The target is the bifunctional transcriptional activator/DNA repair enzyme AdaA from Shimazuella, possibly just one domain of it: MNQAIFESVYNTVVQKNTKYDGIYYTGIKTTRIVCRPSCKSRTPKKENVLLFQSVEDAIKAGFRPCKRCRPEQIGTLGPDACIAYDVKQIILEFYAESVTLEYLSKKMVISPYHLQRVFKRVTGITPAKFLQETRIKKAKQLLQKSNFSMIEISRLVGFQSPSHFSMIFKRYANMSPNHFREFAKKEGESVAF

The starting design is a 63-residue minibinder with three helices: QEEEEEKVSDEEIMRALEEFYEEAMKAGRLYQAYRIRKFFLEEYGYNEKYLKEFLELRKKLLQ

Backbone model:
Amino acid sequence: MNQAIFESVYNTVVQKNTKYDGIYYTGIKTTRIVCRPSCKSRTPKKENVLLFQSVEDAIKAGFRPCKRCRPEQIGTLGPDACIAYDVKQIILEFYAESVTLEYLSKKMVISPYHLQRVFKRVTGITPAKFLQETRIKKAKQLLQKSNFSMIEISRLVGFQSPSHFSMIFKRYANMSPNHFREFAKKEGESVAF
Amino acid sequence: QEEEEEKVSDEEIMRALEEFYEEAMKAGRLYQAYRIRKFFLEEYGYNEKYLKEFLELRKKLLQ
């Protein structure tokens, strides 16, 4: 095993970075589970990590696929899954920016119609809906951990207007952003002491 | 020197990944080859040959 490759991949395990996903796979000696490098599970200690070039090699070595990150599904789901996976990663990274269907289709070098159809088939929702869900999830985090205003939060998570932000937030959370913050702070005070 | 002090070398990573790319292509592992070329372009910048290979692999994967 090339030590330079190992160090580079392990850095992505710590960072939960996706750049080696689909290239190398990480076997965790203590659990005998094989994961993708960016797996959201507990970060293993460096000495407990082996690299594999394929999930099949890891299985032959006595490891089983992680049920959380499903490393065996990368690259074997066909072209539609590849498109959907790449689009998800772009949205998760750039949700605060103008991530339009046109931008995504240009980046993926496919038509907007094809992109939307494929993403919905694989994920069950449109790219636009996934973007909104991602923005709302991040907004909930900001409401809980900061005192940013509704105007500031809407800008930070990529909504063009606070009124649109509030409308979409209510749709997903069943309460206004202000009410959510009040509820989350009361819960945090009870837990945090 | 200790292995802990050894810095990751871009040249070592590039050589290993190029060899891995050739192995993946020979084995028909097109998604893996695609991801290796994507890695090259994102981490090391523009390369006309690698961009063409990346786009061809993506096109094949879309079929």

The binder's first helix lies against the target's Ala4, Ile5 and Tyr24. Its second crosses the target's helix-to-loop stretch from Thr18 to Ile23 and reaches Ile74, Cys82 and Asp86, while its third meets target residues including Pro79 and Ile83.

All structures and outcomes here come from computation, not from experiment. Each design makes replacements in the template, the best binder so far, and is compared with it.

## Design 1: F39W/L61F

The binder's Phe39 rests against the target's Lys19, Tyr20 and Ile23, and its Leu61 against Pro79. Enlarging both is predicted to be very harmful. No reliable pose emerges, so the new contacts are unknown. Crowding is plausible, but either replacement could be responsible.

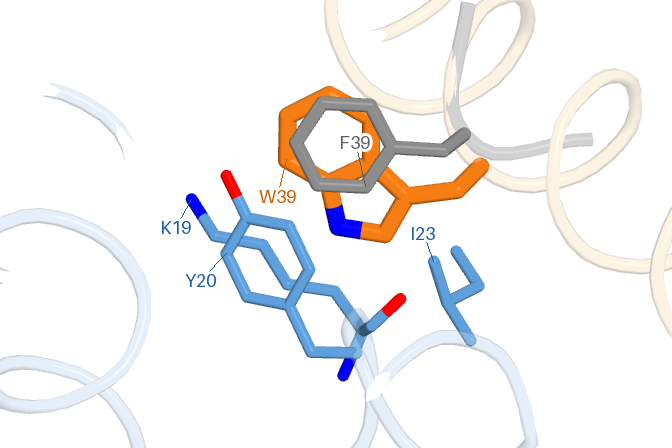
F39W laid onto the template's pose near Lys19, Tyr20 and Ile23, with the old side chain gray, the new one orange and target residues blue. Each close-up shows one of several predicted models, with close polar atoms joined by dashes; the text counts only contacts that most of the models share.

## Design 2: L17F/Q63N

Leu17 in the first helix touches the target's Ile5 and Tyr24, while the terminal Gln63 only grazes Pro79. Predicted affinity is far lower, and the binder cannot be placed with confidence. Leu17 has more contact to lose, so a poorly fitting ring there is the likelier cause, though it is not tested alone.

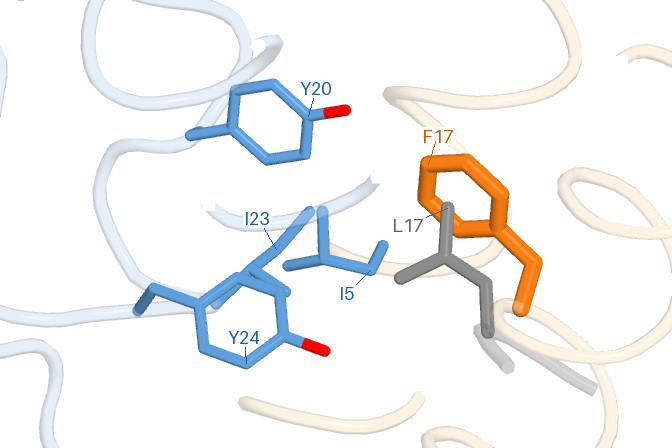
L17F laid onto the template's pose near the target's Ile5, Ile23 and Tyr24.

## Design 3: Y31G/I36L/E43N/R58G

Tyr31 lies against the target's Ile74, Gly75 and Cys82, Ile36 against Ile23, and Arg58 against Met108. Glu43 forms a salt bridge with the target's Lys19. This design is a much poorer predicted binder, again without a trustworthy pose. Glycine removes side-chain contacts and tends to destabilize helices, while asparagine lacks the charge for a salt bridge, so several causes are possible.

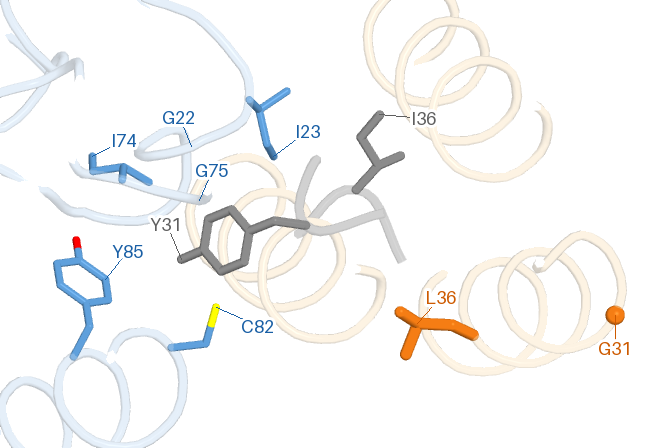
Y31G and I36L laid onto the template's pose near the target's Ile23, Ile74, Gly75 and Cys82.

## Design 4: A16V/K38F

Ala16 touches the target's Ile5, and Lys38 pairs with the target's Asp86. The two replacements together are predicted to be helpful, and this design becomes the template.

Val16 reaches the target's Asn2 as well as Ile5, and the binder's Glu12 gains a hydrogen bond to Asn2. Phe38 gives up the salt bridge and only brushes Asp86. A fuller fit near the target's N-terminus may outweigh that loss, although neither replacement is isolated.

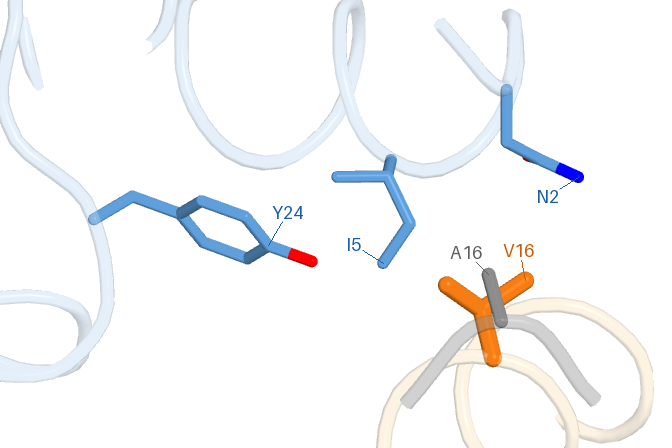
A16V beside the target's Asn2, Ile5 and Tyr24.

## Design 5: F20E/Y31P/F39L/E42L

Phe20 sits against the target's Ile23, Tyr24 and Gln53, Tyr31 against Ile74, Gly75 and Cys82, and Phe39 against Lys19, Tyr20 and Ile23. Glu42 pairs with the target's Lys107. The design is predicted to bind far more weakly, so the template stays.

Glu20 makes hydrogen bonds to the target's Tyr24 and Gln53, and Leu39 keeps its predecessor's partners. However, Pro31 retains only Gly75 and Leu42 has no lasting contact. These losses may swamp any benefit at position 20.

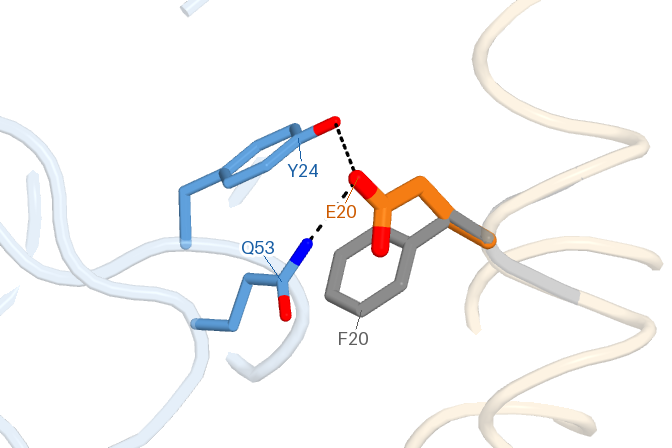
F20E near the target's Tyr24 and Gln53, with the old binder laid onto the new pose.

## Design 6: F20H

This time Phe20, with its contacts to the target's Ile23, Tyr24 and Gln53, is replaced alone. Predicted affinity is much higher, and His20 is carried forward.

Histidine stays against the target's Tyr24 and Gln53 and now hydrogen-bonds to both. The binder's Glu23 also gains a bond to Gln53, while Gln32 loses its bond to that residue's backbone. The likely lesson is that this partly polar patch suits a ring that can both pack and hydrogen-bond. Phenylalanine can only pack.

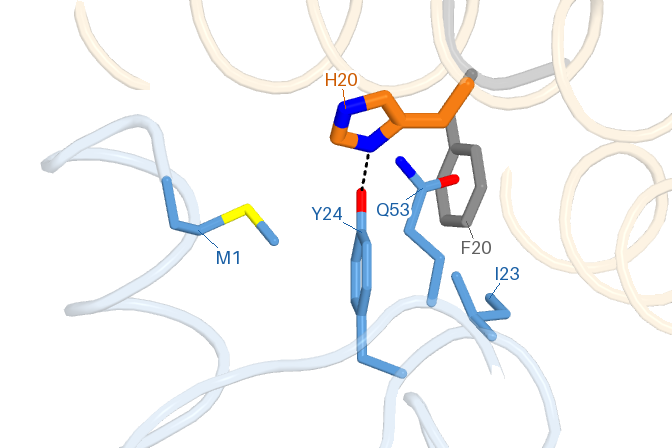
F20H beside the target's Ile23, Tyr24 and Gln53.

## Design 7: S9L

Ser9 in the first helix makes only glancing contact with the target's Ala4. Leucine here is predicted to be harmless, but brings no gain and is not kept. The pose shifts, yet Leu9 still just skims Ala4. A greasier side chain probably offers little where it has almost no surface to cover.

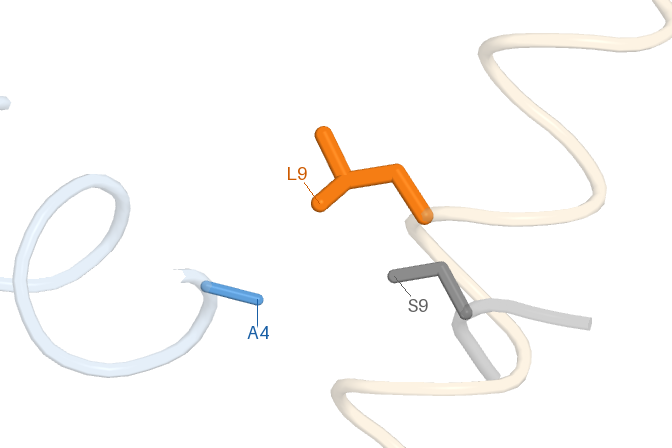
S9L beside the target's Ala4.

## Design 8: R35Q/L51H/R58D/L62M

Arg35 hydrogen-bonds to the backbone of the target's Asp21 and lies along Gly22 and Ile23. In the third helix, Leu51 has no stable contact, Arg58 grazes the target's Met108, and Leu62 touches Pro79. The result is a far poorer predicted binder.

In a shifted pose, Gln35 keeps the packing but loses the backbone bond. His51 and Asp58 find no steady partner, and Met62 meets the target's Arg117 instead of Pro79. The lost bond is a reasonable suspect, though the other replacements may contribute.

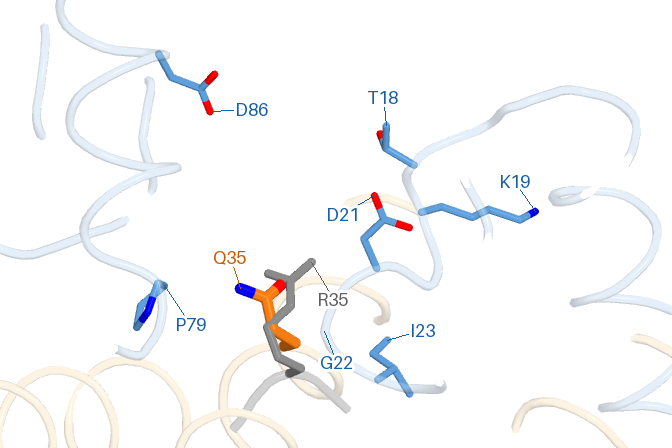
R35Q near the target's Asp21, Gly22 and Ile23.

## Design 9: Y50N/L62F

Tyr50 has no persistent contact with the target, and Leu62 rests on its Pro79. Predicted affinity is about the same, leaving the template in place.

Asn50 also stays clear of the target, while Phe62 covers Gly78 as well as Pro79. As the pose moves, the binder's Glu12 stops packing against the target's Asn2 and Tyr31 leaves Gly75, so gains and losses may cancel.

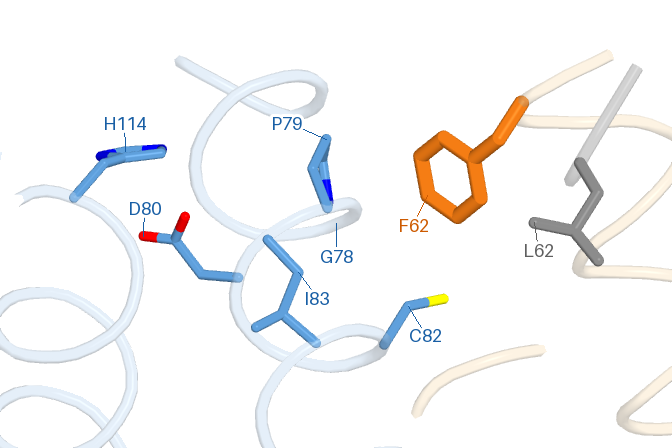
L62F near the target's Gly78, Pro79 and Cys82.

## Design 10: L62F

Here Leu62, the neighbor of the target's Pro79, is the only residue changed. The replacement is predicted to be harmless, and the template is retained. The pose shifts, and Phe62 now only brushes the target's Gly75 and Thr76. Its different placement from design 9 suggests that the ring has no firm seat in this template.

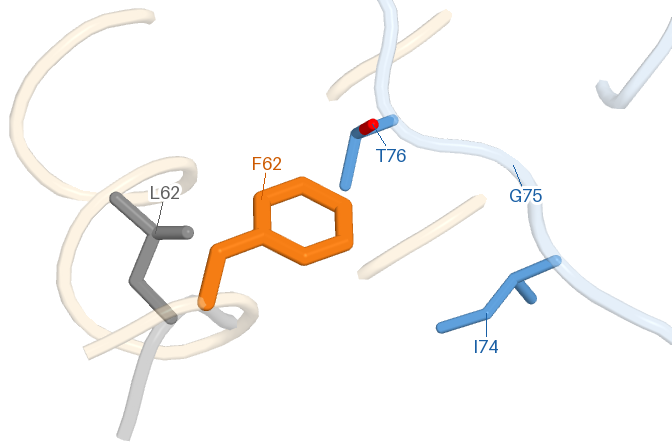
L62F near the target's Gly75 and Thr76, with the old binder laid onto the new pose.

## Design 11: Y31N/R35K/F39Y/L61V

Tyr31 now touches the target's Gly22, Ile74 and Gly75, and Arg35 bonds to the Asp21 backbone. Phe39 covers the target's Lys19, Tyr20 and Ile23, and Leu61 skims Pro79. Together, the replacements are predicted to be very harmful.

The binder shifts, Asn31 keeps only the target's Ile74, and Val61 loses touch. Tyr39 adds a hydrogen bond to the target's Tyr20, and Lys35 reaches Leu77 but lacks the backbone bond. Lysine preserves arginine's charge without its broad hydrogen-bonding group, which may matter here, as may the lost ring at position 31.

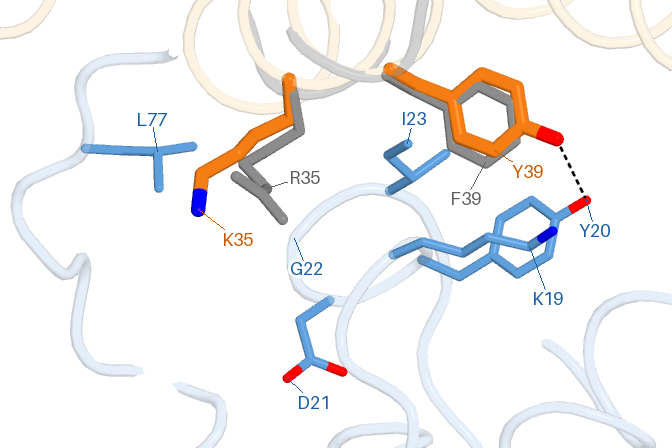
R35K and F39Y near the target's Tyr20, Asp21 and Ile23, with the old binder laid onto the new pose.

## Design 12: V16I/Y31E/I36M/F38A

Val16 contacts the target's Asn2 and Ile5, Tyr31 its Gly22, Ile74 and Gly75, and Ile36 its Ile23. Phe38 currently has no steady partner. This combination is predicted to bind much more weakly.

Ile16 and Met36 keep the same partners, and Ala38 meets the target's Pro79, but Glu31 holds only Ile74. In the altered pose, the binder's Arg35 loses its bond to Asp21, and its Glu42 comes close to the target's like-charged Asp80. Reduced packing, lost bonding and repulsion could all contribute.

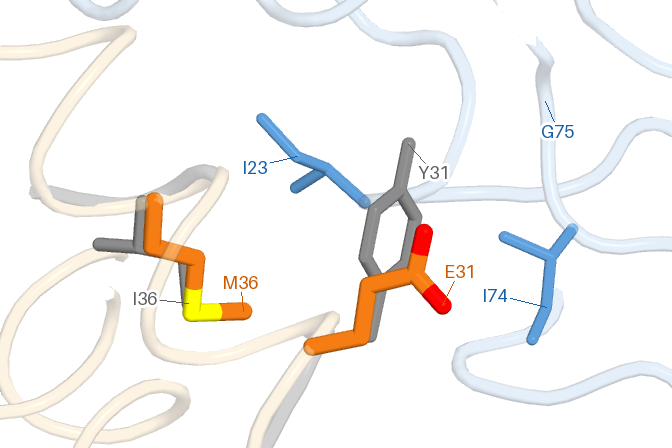
Y31E and I36M near the target's Ile23, Ile74 and Gly75, with the old binder laid onto the new pose.

## Design 13: Q32K/F38L

Gln32 hydrogen-bonds to the target's Gln53 and to the backbone of Ile23, whereas Phe38 makes no lasting contact. Predicted affinity is lower, so neither replacement is kept.

Lys32 maintains those bonds and Leu38 reaches the target's Tyr85, so their own contacts do not explain the drop. The cost may lie in the shifted pose, in which the binder's Glu23 loses its bond to the target's Gln53 and Arg35 leaves Gly22.

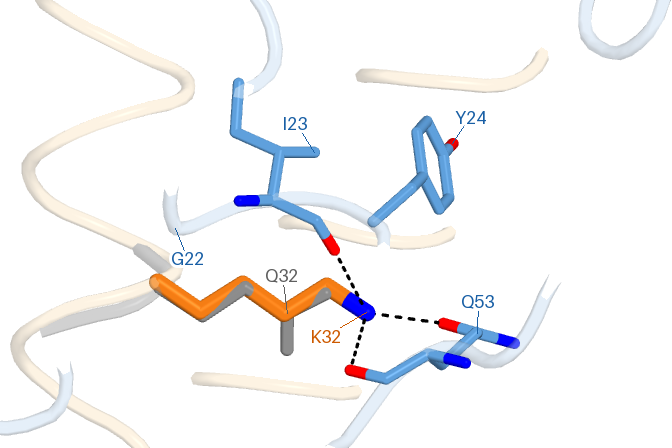
Q32K near the target's Ile23 and Gln53, with the old binder laid onto the new pose.

## Design 14: V8K/Y31F/L51F/L62F

Val8 and Leu51 have no regular contact with the target. Tyr31 touches its Gly22, Ile74 and Gly75, and Leu62 its Pro79. This design is a better predicted binder and becomes the template.

The pose shifts, setting Phe31 against the target's Ile74 and Leu77, Phe51 against Tyr85, and Phe62 against Gly78, Pro79 and Cys82. Lys8 has no steady partner. The binder's Tyr34 gains hydrogen bonds to the backbone of the target's Leu77 and Gly78. The rings seem well matched to this largely nonpolar surface, but none earns individual credit, and L62F alone made no predicted difference earlier.

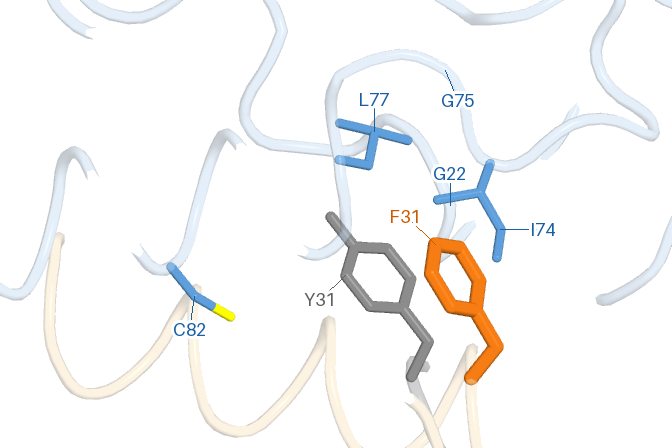
Y31F near the target's Ile74, Gly75 and Leu77.

## Design 15: F31D/F39Y

Phe31 lies against the target's Ile74 and Leu77, and Phe39 against Lys19, Tyr20 and Ile23. With both replaced, predicted affinity is far lower.

Tyr39 keeps its neighbors and adds a hydrogen bond to the target's Tyr20, but Asp31 only grazes Gly22. The binder also loses Tyr34's backbone bonds and a salt bridge from Glu42 to the target's Lys88. A short, charged side chain is a poor match for isoleucine and leucine, making F31D the likelier cause, although F39Y cannot be cleared.

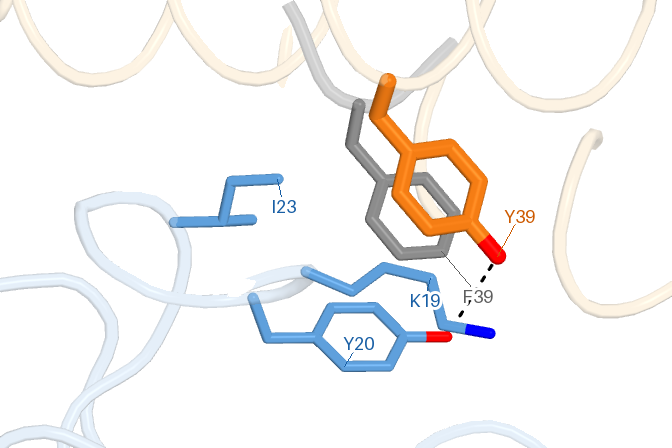
F39Y beside the target's Lys19, Tyr20 and Ile23.

## Design 16: V16I

Val16 nestles against the target's Asn2 and Ile5. Lengthening it to isoleucine is predicted to be harmless, and valine is retained. Ile16 touches the same residues, so the extra carbon apparently fits without adding anything useful. This also suggests that V16I was not the problem in design 12.

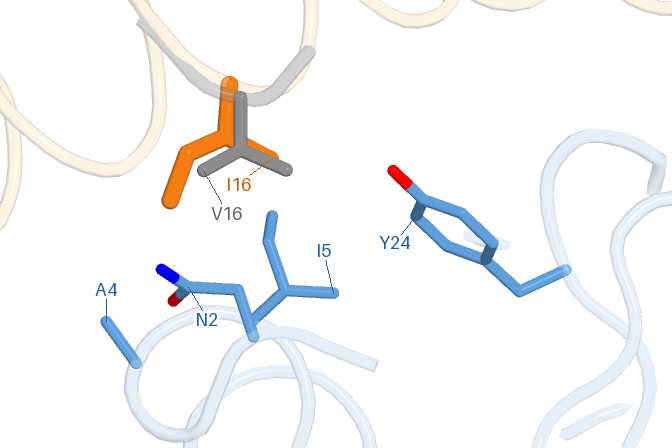
V16I beside the target's Asn2, Ala4 and Ile5.

## Design 17: R35N/E43Q

Arg35 now hydrogen-bonds to the backbone of the target's Thr18, Lys19 and Asp21, and lies along Gly22, Ile23 and Leu77. Glu43 pairs with the target's Lys19. The design is predicted to bind far more weakly, and both replacements are discarded.

Asn35 still touches the target's Gly22 and Ile23 but makes none of the backbone bonds, and neutral Gln43 only brushes Lys19. The binder's Phe31 and Tyr34 also lose their hold on the target's Leu77. Both sets of polar interactions probably help, but their shares cannot be separated.

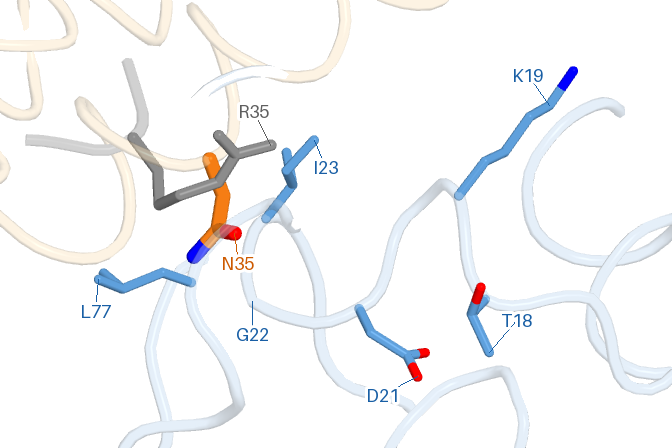
R35N near the target's Thr18, Lys19, Asp21 and Ile23.

## What the target wants

The best overall is design 14, which carries V8K/A16V/F20H/Y31F/K38F/L51F/L62F. It has a confidently modelled interface and is predicted to bind much more tightly than the starting design: QEEEEEKKSDEEIMRVLEEHYEEAMKAGRLFQAYRIRFFFLEEYGYNEKYFKEFLELRKKLFQ

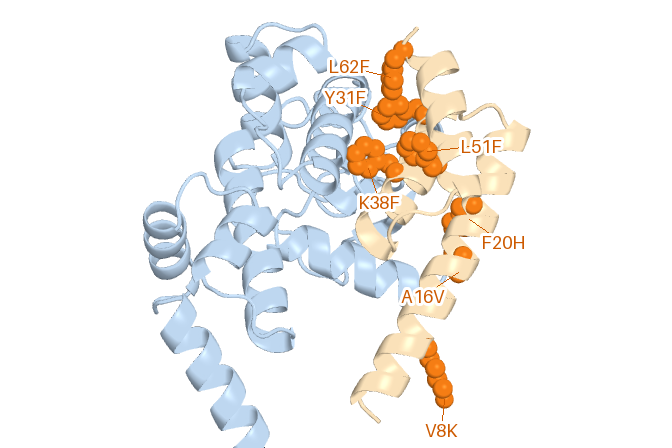
The final complex, with the target pale blue, the binder pale orange and the side chains that differ from the start as orange spheres.

On the binder's first helix, the predictions favor nonpolar side chains at positions 13, 16 and 17 around the target's Ile5, with valine and isoleucine about equal at 16. Histidine at 20, packing and hydrogen-bonding beside the target's Tyr24 and Gln53, is the only replacement shown to help on its own.

On the second helix, they favor an aromatic ring at 31 against the target's Ile74 and Leu77, with Ile36 and Phe39 around its Ile23. Gln32, Tyr34 and Arg35 supply hydrogen bonds to the target's backbone, and Glu42 and Glu43 pair with its Lys88 and Lys19. The binder's phenylalanines at 38, 51 and 54 gather around the target's Tyr85, while Phe62 covers Pro79.

The predictions argue against small or charged residues at 31, and against replacing Arg35, Phe39 or Glu43. Every such design is a much poorer predicted binder, though each contains other replacements too. Added bulk at the fringe, as at position 9, offers no predicted gain by itself.